Q: What is the starting design, and how does it sit on its target?
Target, an archaeal KEOPS complex subunit: MGEQEYEVEITHEGEEEVLRKFLAAMPNFGDNGSKIVAEISNNILRIKITAGDIKTIRSLGDKVMVAMAEIEDSL
Starting nanobody, numbered sequentially: QVQLQESGGGLVQAGGSLKLSCTASGLISSLKTMGWFRQIARKKREFVASIYSLGGGTNYLDSVKGRFIISRDDAKNTLYLQMNSLKPEDTAVYYCAASREYVLGIGDDGYDYWGQGTQVTVSS

Here is the predicted structure of the unmutated complex.
Amino acid sequence: MGEQEYEVEITHEGEEEVLRKFLAAMPNFGDNGSKIVAEISNNILRIKITAGDIKTIRSLGDKVMVAMAEIEDSL
Amino acid sequence: QVQLQESGGGLVQAGGSLKLSCTASGLISSLKTMGWFRQIARKKREFVASIYSLGGGTNYLDSVKGRFIISRDDAKNTLYLQMNSLKPEDTAVYYCAASREYVLGIGDDGYDYWGQGTQVTVSS
Repeated sequence: MGEQEYEVEITHEGEEEVLRKFLAAMPNFGDNGSKIVAEISNNILRIKITAGDIKTIRSLGDKVMVAMAEIEDSL
Repeated sequence: QVQLQESGGGLVQAGGSLKLSCTASGLISSLKTMGWFRQIARKKREFVASIYSLGGGTNYLDSVKGRFIISRDDAKNTLYLQMNSLKPEDTAVYYCAASREYVLGIGDDGYDYWGQGTQVTVSS
């Protein structure tokens, strides 16, 4: 049967040039038990977090949100 | 389909330097993230460094910051890792990895393409 995996997606709208600056400024997150990837299309930055437990998803999501807020303040 | 091939590994004394290369057989322009991982026997692969295609953003494992420099040359379809001030704990098989997505995590699950690895041995 399938494994239990949890997933969350965080999105941010903006001009693609600005979104690329967001990505370039983002730190790395997580550990070897999680997957964090991003794409930019149609003026949306989509960050997808996948991990094996809810506490990890929540922790990584919070860190991503904090990083995005800090980057937005600096632009 | 992208195939990755590492080279440049070898035996070096502590304090020495090595430069690893990784050549790609496919279109590297579609690889938004390239990186290096290393593996000591019977341990999980460990993130070492990554670099993005645009903006040149780089990320490093804390223990290699200031000693290792990742770079890419898209015209040559080649990724590099300059390793300076090598320590015995840097002994590992080093893997080149790549993704068509921007990888923000240190885990290996975000990378779709992998080389076969090159051995780096640092003697004390």

A: The binder's CDR3 runs along a target strand, pairing backbones with I36 and A38, and reaches the loop around F29. Its CDR2 rests against target R20 and N28, while K32 in CDR1 forms a salt bridge with target E39. All structures and binding outcomes here are predictions, with no measurements behind them.

Q: Is G105→L, in CDR3, worth synthesizing for tighter binding?

A: No, it is predicted to bind worse. Leucine touches target F29, G30, D31, S34 and I36, but loses glycine's backbone hydrogen bond with I36. The side chain probably crowds the strand pairing.

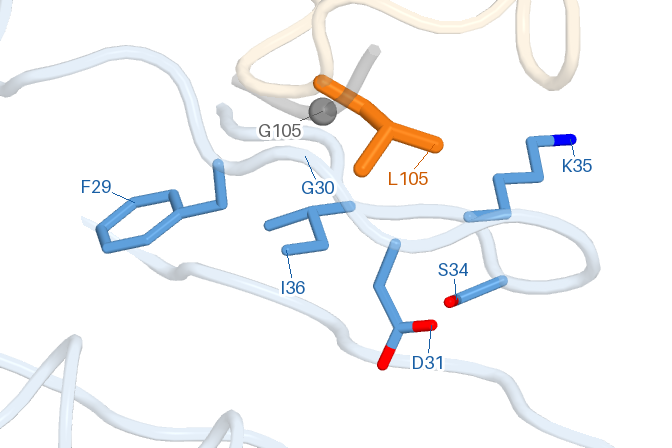
G105→L beside target F29 and I36, with the old residue gray, the new one orange and the target blue. The close-ups each come from a single predicted structure, whose polar contacts are dashed; the text goes by what most predictions agree on, which may be fewer bonds.

Q: Is S50→R, in CDR2, enhancing, neutral or detrimental?

A: Strongly enhancing in the model, so it becomes the current lead. Serine grazes target N28, and arginine only brushes M26, P27 and N28. Elsewhere, binder Y60's backbone bonds to N28 and Y102 meets target I40, while L104 leaves A38. These shifts may help, but hardly explain so large a gain.

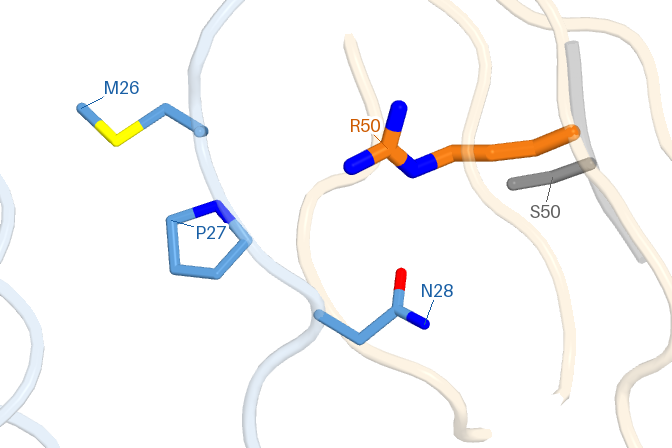
S50→R near target M26, P27 and N28.

Q: Is G57→A, also in CDR2, likely to harm binding?

A: No, it is predicted to be neutral, and the lead keeps glycine. The added methyl turns a glancing contact with target A24 into packing, perhaps offset by binder N59 and Y102 slipping off target N28 and I40.

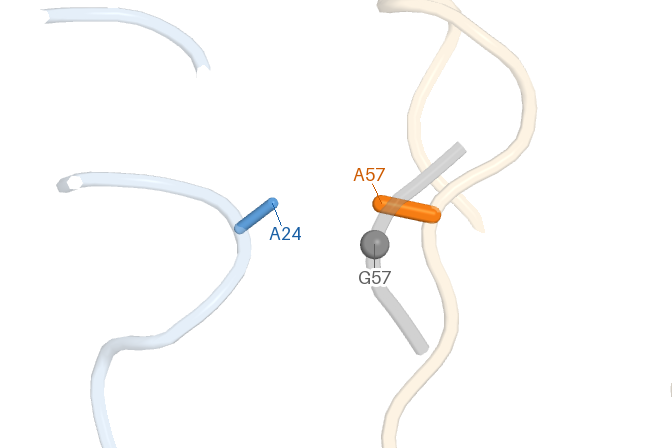
G57→A next to target A24.

Q: Does L104→T, in CDR3, push affinity up or down?

A: Far down, by prediction. Leucine nestles among target L23, M26, F29, I36 and I47, with backbone bonds to F29 and I36. Threonine holds only I36. It is shorter and more polar, and presumably leaves this hydrophobic pocket underfilled.

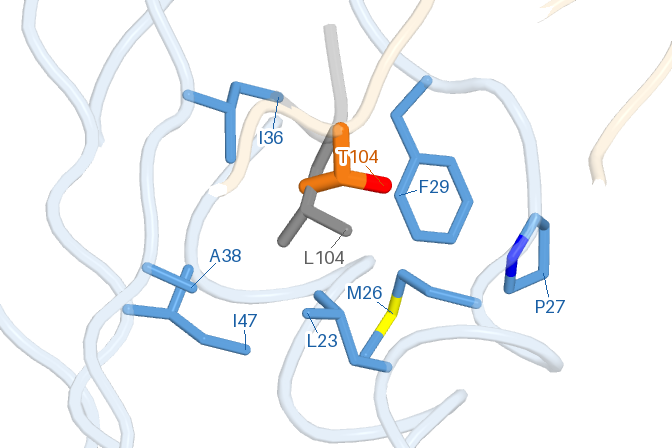
L104→T among target L23, M26, F29, I36 and I47.

Q: How would G107→Q, in CDR3, change engagement with the target?

A: It weakens modelled engagement. Glycine skims target D31, N32 and S34, whereas glutamine packs against D31 and bonds to its backbone. Binder I106 loses D31 and D109 loses target K35, so the new contact comes with losses nearby.

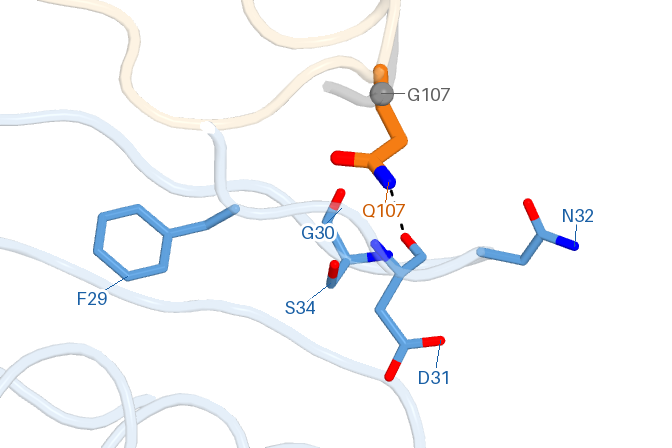
G107→Q beside target D31, N32 and S34.

Q: Is I106→P, next door, worth making?

A: No, its predicted binding is far worse. Proline still lies against target N28, G30 and D31, but the backbone bond with F29 disappears, as does binder Y60's bond to N28. Proline has no amide hydrogen to donate, a plausible cause.

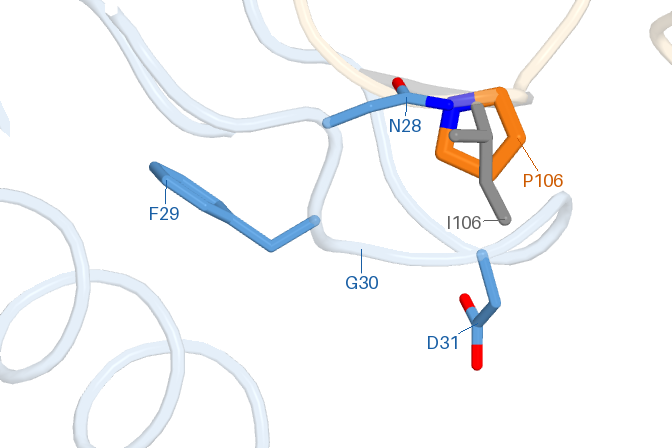
I106→P against target N28 through D31.

Q: How would you classify I106→T?

A: Neutral in the prediction, so isoleucine stays. Threonine gives up packing on target G30 and D31, but retains N28 and the backbone bond with F29, adding a side-chain bond to F29's backbone. Alongside proline, this suggests that the backbone bond is the important thing to preserve.

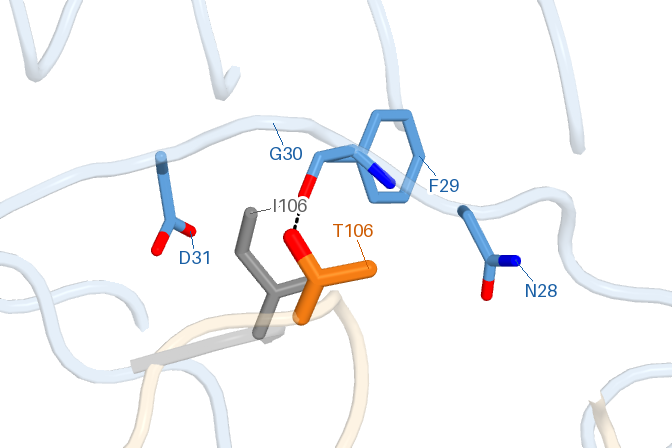
I106→T beside target N28 and F29.

Q: Is Y102→P, in CDR3, likely to be harmful?

A: Yes, very harmful by prediction. Proline preserves tyrosine's packing on target L23 and A38 and the backbone bond with A38, but loses I40. Binder E101 and N59 also come off target V37 and N28. Losing the broad aromatic ring may loosen the fit.

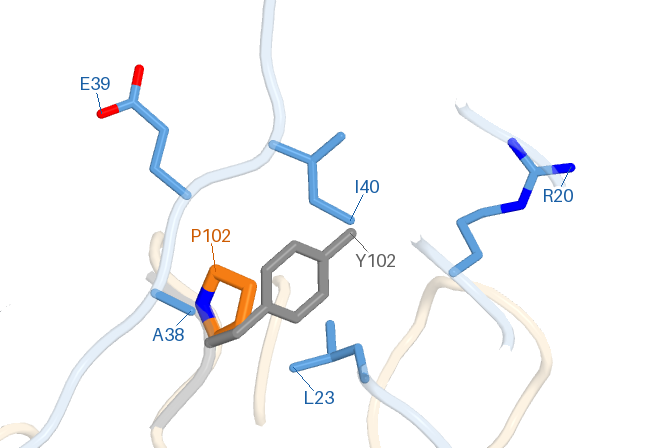
Y102→P near target L23, A38 and I40.

Q: Which way does V103→G move affinity?

A: Sharply down in the model, with no reliable bound arrangement. Valine only grazes target I36 and V37, so lost contacts explain little. Its branched side chain favors an extended backbone, and flexible glycine may leave this stretch of CDR3 less ready to pair.

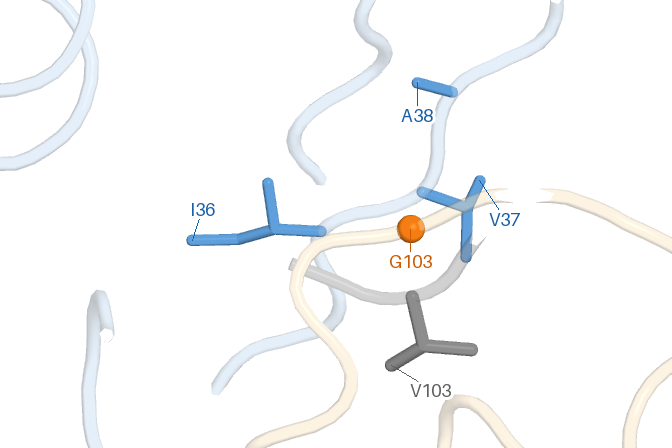
V103→G laid onto the earlier design's pose, beside target I36, V37 and A38.

Q: What does Y102→K do to engagement?

A: It greatly weakens predicted engagement, and the binder cannot be placed with confidence. Tyrosine covers target L23, A38 and I40. A flexible, charged lysine probably suits that nonpolar surface poorly, especially with positive target R20 nearby.

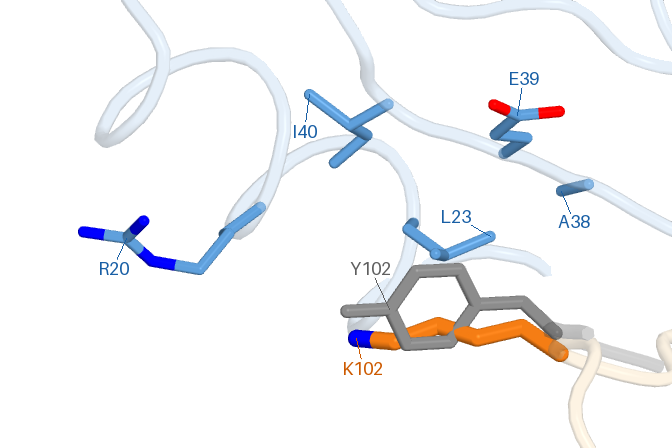
Y102→K near target R20, L23, A38 and I40.

Q: Does G107→D merit synthesis?

A: Probably not; predicted binding looks unchanged, and glycine stays. Aspartate packs on target D31 and N32 and bonds to the backbone of N32 and G33. Binder I106 and D109 lose the same contacts as with glutamine, so those losses alone cannot explain glutamine's decline. Aspartate's bonds may compensate better.

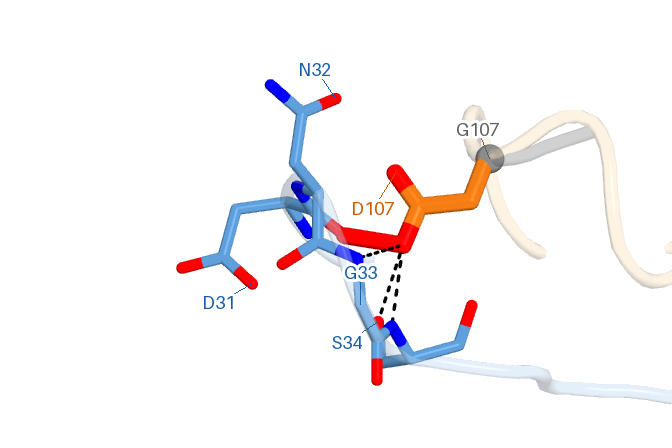
G107→D beside target D31, N32 and G33.

Q: Is G57→K/L104→I enhancing, neutral or detrimental?

A: Detrimental, according to the model. Lysine rests on target A24. Isoleucine keeps target F29, I36 and I47, but misses L23, M26 and the backbone bond with F29. Branching closer to the backbone may fit the pocket poorly, though neither substitution is assessed alone.

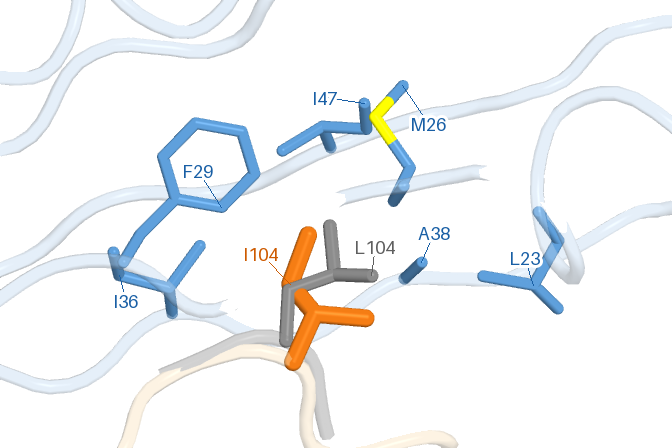
L104→I among target L23, M26, F29, I36 and I47.

Q: Is D109→N, in CDR3, likely to hurt?

A: No, it is predicted to help, and joins R50 in the current lead. Both residues pack against target K35. The substitution removes a negative charge with little change in shape, which is no obvious advantage beside a lysine; the contacts leave this gain unexplained.

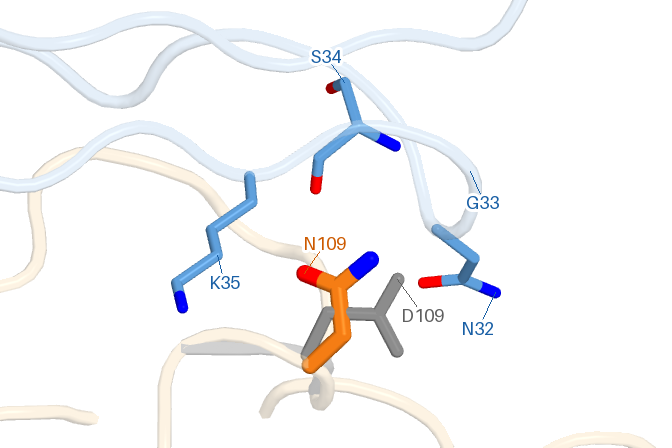
D109→N next to target K35.

Q: Does Y102→I send affinity up or down?

A: Down, as computed. Isoleucine maintains the contacts with target L23 and A38, but cannot make the hydrogen bond that tyrosine forms with target R20 in this lead. Binder E101 gains a salt bridge to target K35, while K32 loses its bridge to E39 and L104 its backbone bond with F29. Hydrophobicity alone seems insufficient here.

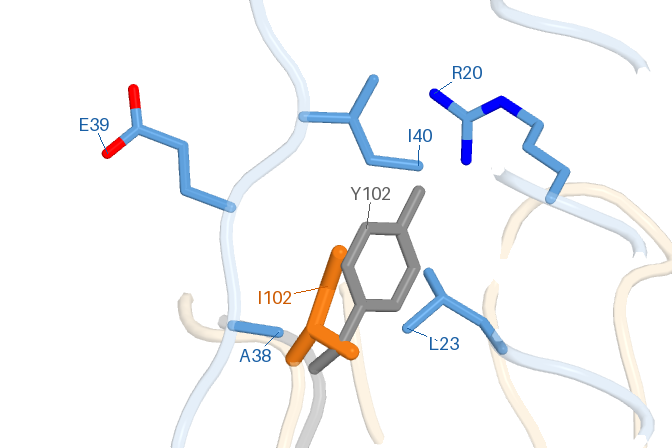
Y102→I near target R20, L23 and A38.

Q: How would Y52→F/I106→F change engagement?

A: It strengthens predicted engagement, and both substitutions enter the current lead. In CDR2, F52 packs on target L23 as tyrosine does, without the hydroxyl. F106 keeps target N28, G30 and the backbone bond with F29, while trading packing on D31 for F29.

Hydrogen bonds also rearrange: binder R50 replaces N59 at target M26's backbone, G105 replaces Y60 at N28, and N109 reaches S34's backbone. An aromatic ring may cover the loop better, but neither substitution can be credited separately.

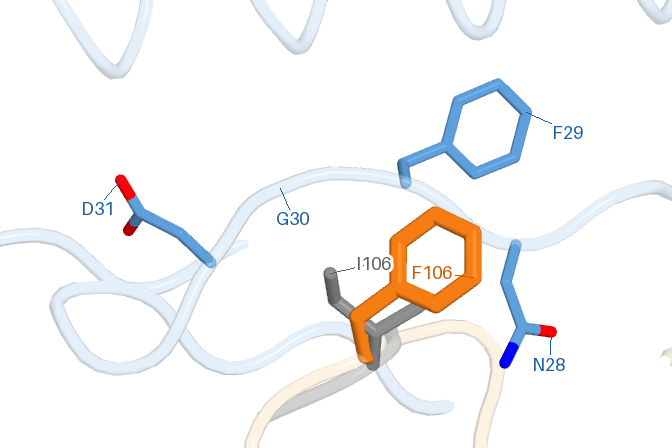
I106→F against target N28, F29 and G30.

Q: Is G107→Q worth making on this lead?

A: Probably not; predicted binding is about the same, so glycine remains. Glycine skims target D31 and N32, and glutamine merely extends that light touch to G33 and S34, while binder R50 packs on N28. Its earlier penalty is absent, suggesting that the effect depends on neighboring residues.

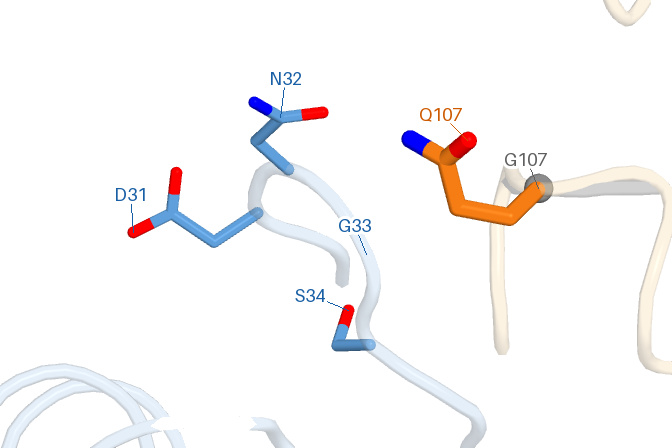
G107→Q near target D31 through S34.

Q: Which design comes out best overall?

A: S50→R/Y52→F/I106→F/D109→N, which has a confidently modelled interface and is predicted to bind far better than the start.
Its sequence: QVQLQESGGGLVQAGGSLKLSCTASGLISSLKTMGWFRQIARKKREFVARIFSLGGGTNYLDSVKGRFIISRDDAKNTLYLQMNSLKPEDTAVYYCAASREYVLGFGDNGYDYWGQGTQVTVSS

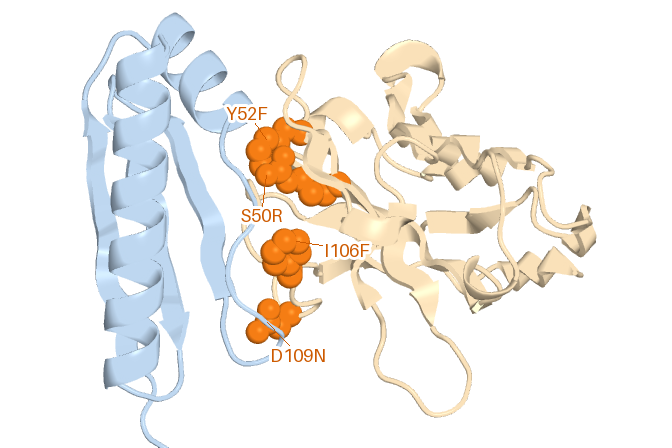
The final complex, with the target pale blue, the binder pale orange and side chains that differ from the start as orange spheres.

Q: What does this target want from a binder?

A: The predictions favor a CDR3 that pairs its backbone with target F29, I36 and A38. On the binder, they favor tyrosine at 102 against target L23 and A38, valine over glycine at 103, leucine at 104 in the hydrophobic pocket, and glycine at 105. Position 106 needs a backbone able to hydrogen-bond but tolerates varied side chains, with phenylalanine favored together with F52. Arginine at 50, which finally bonds to target M26 and N28, and neutral asparagine at 109 complete the preferred set.

The predictions disfavor proline at 102 or 106, lysine or isoleucine at 102, a short polar residue at 104, and bulk at 105. The added contacts seen at 57 and 107 bring no predicted gain.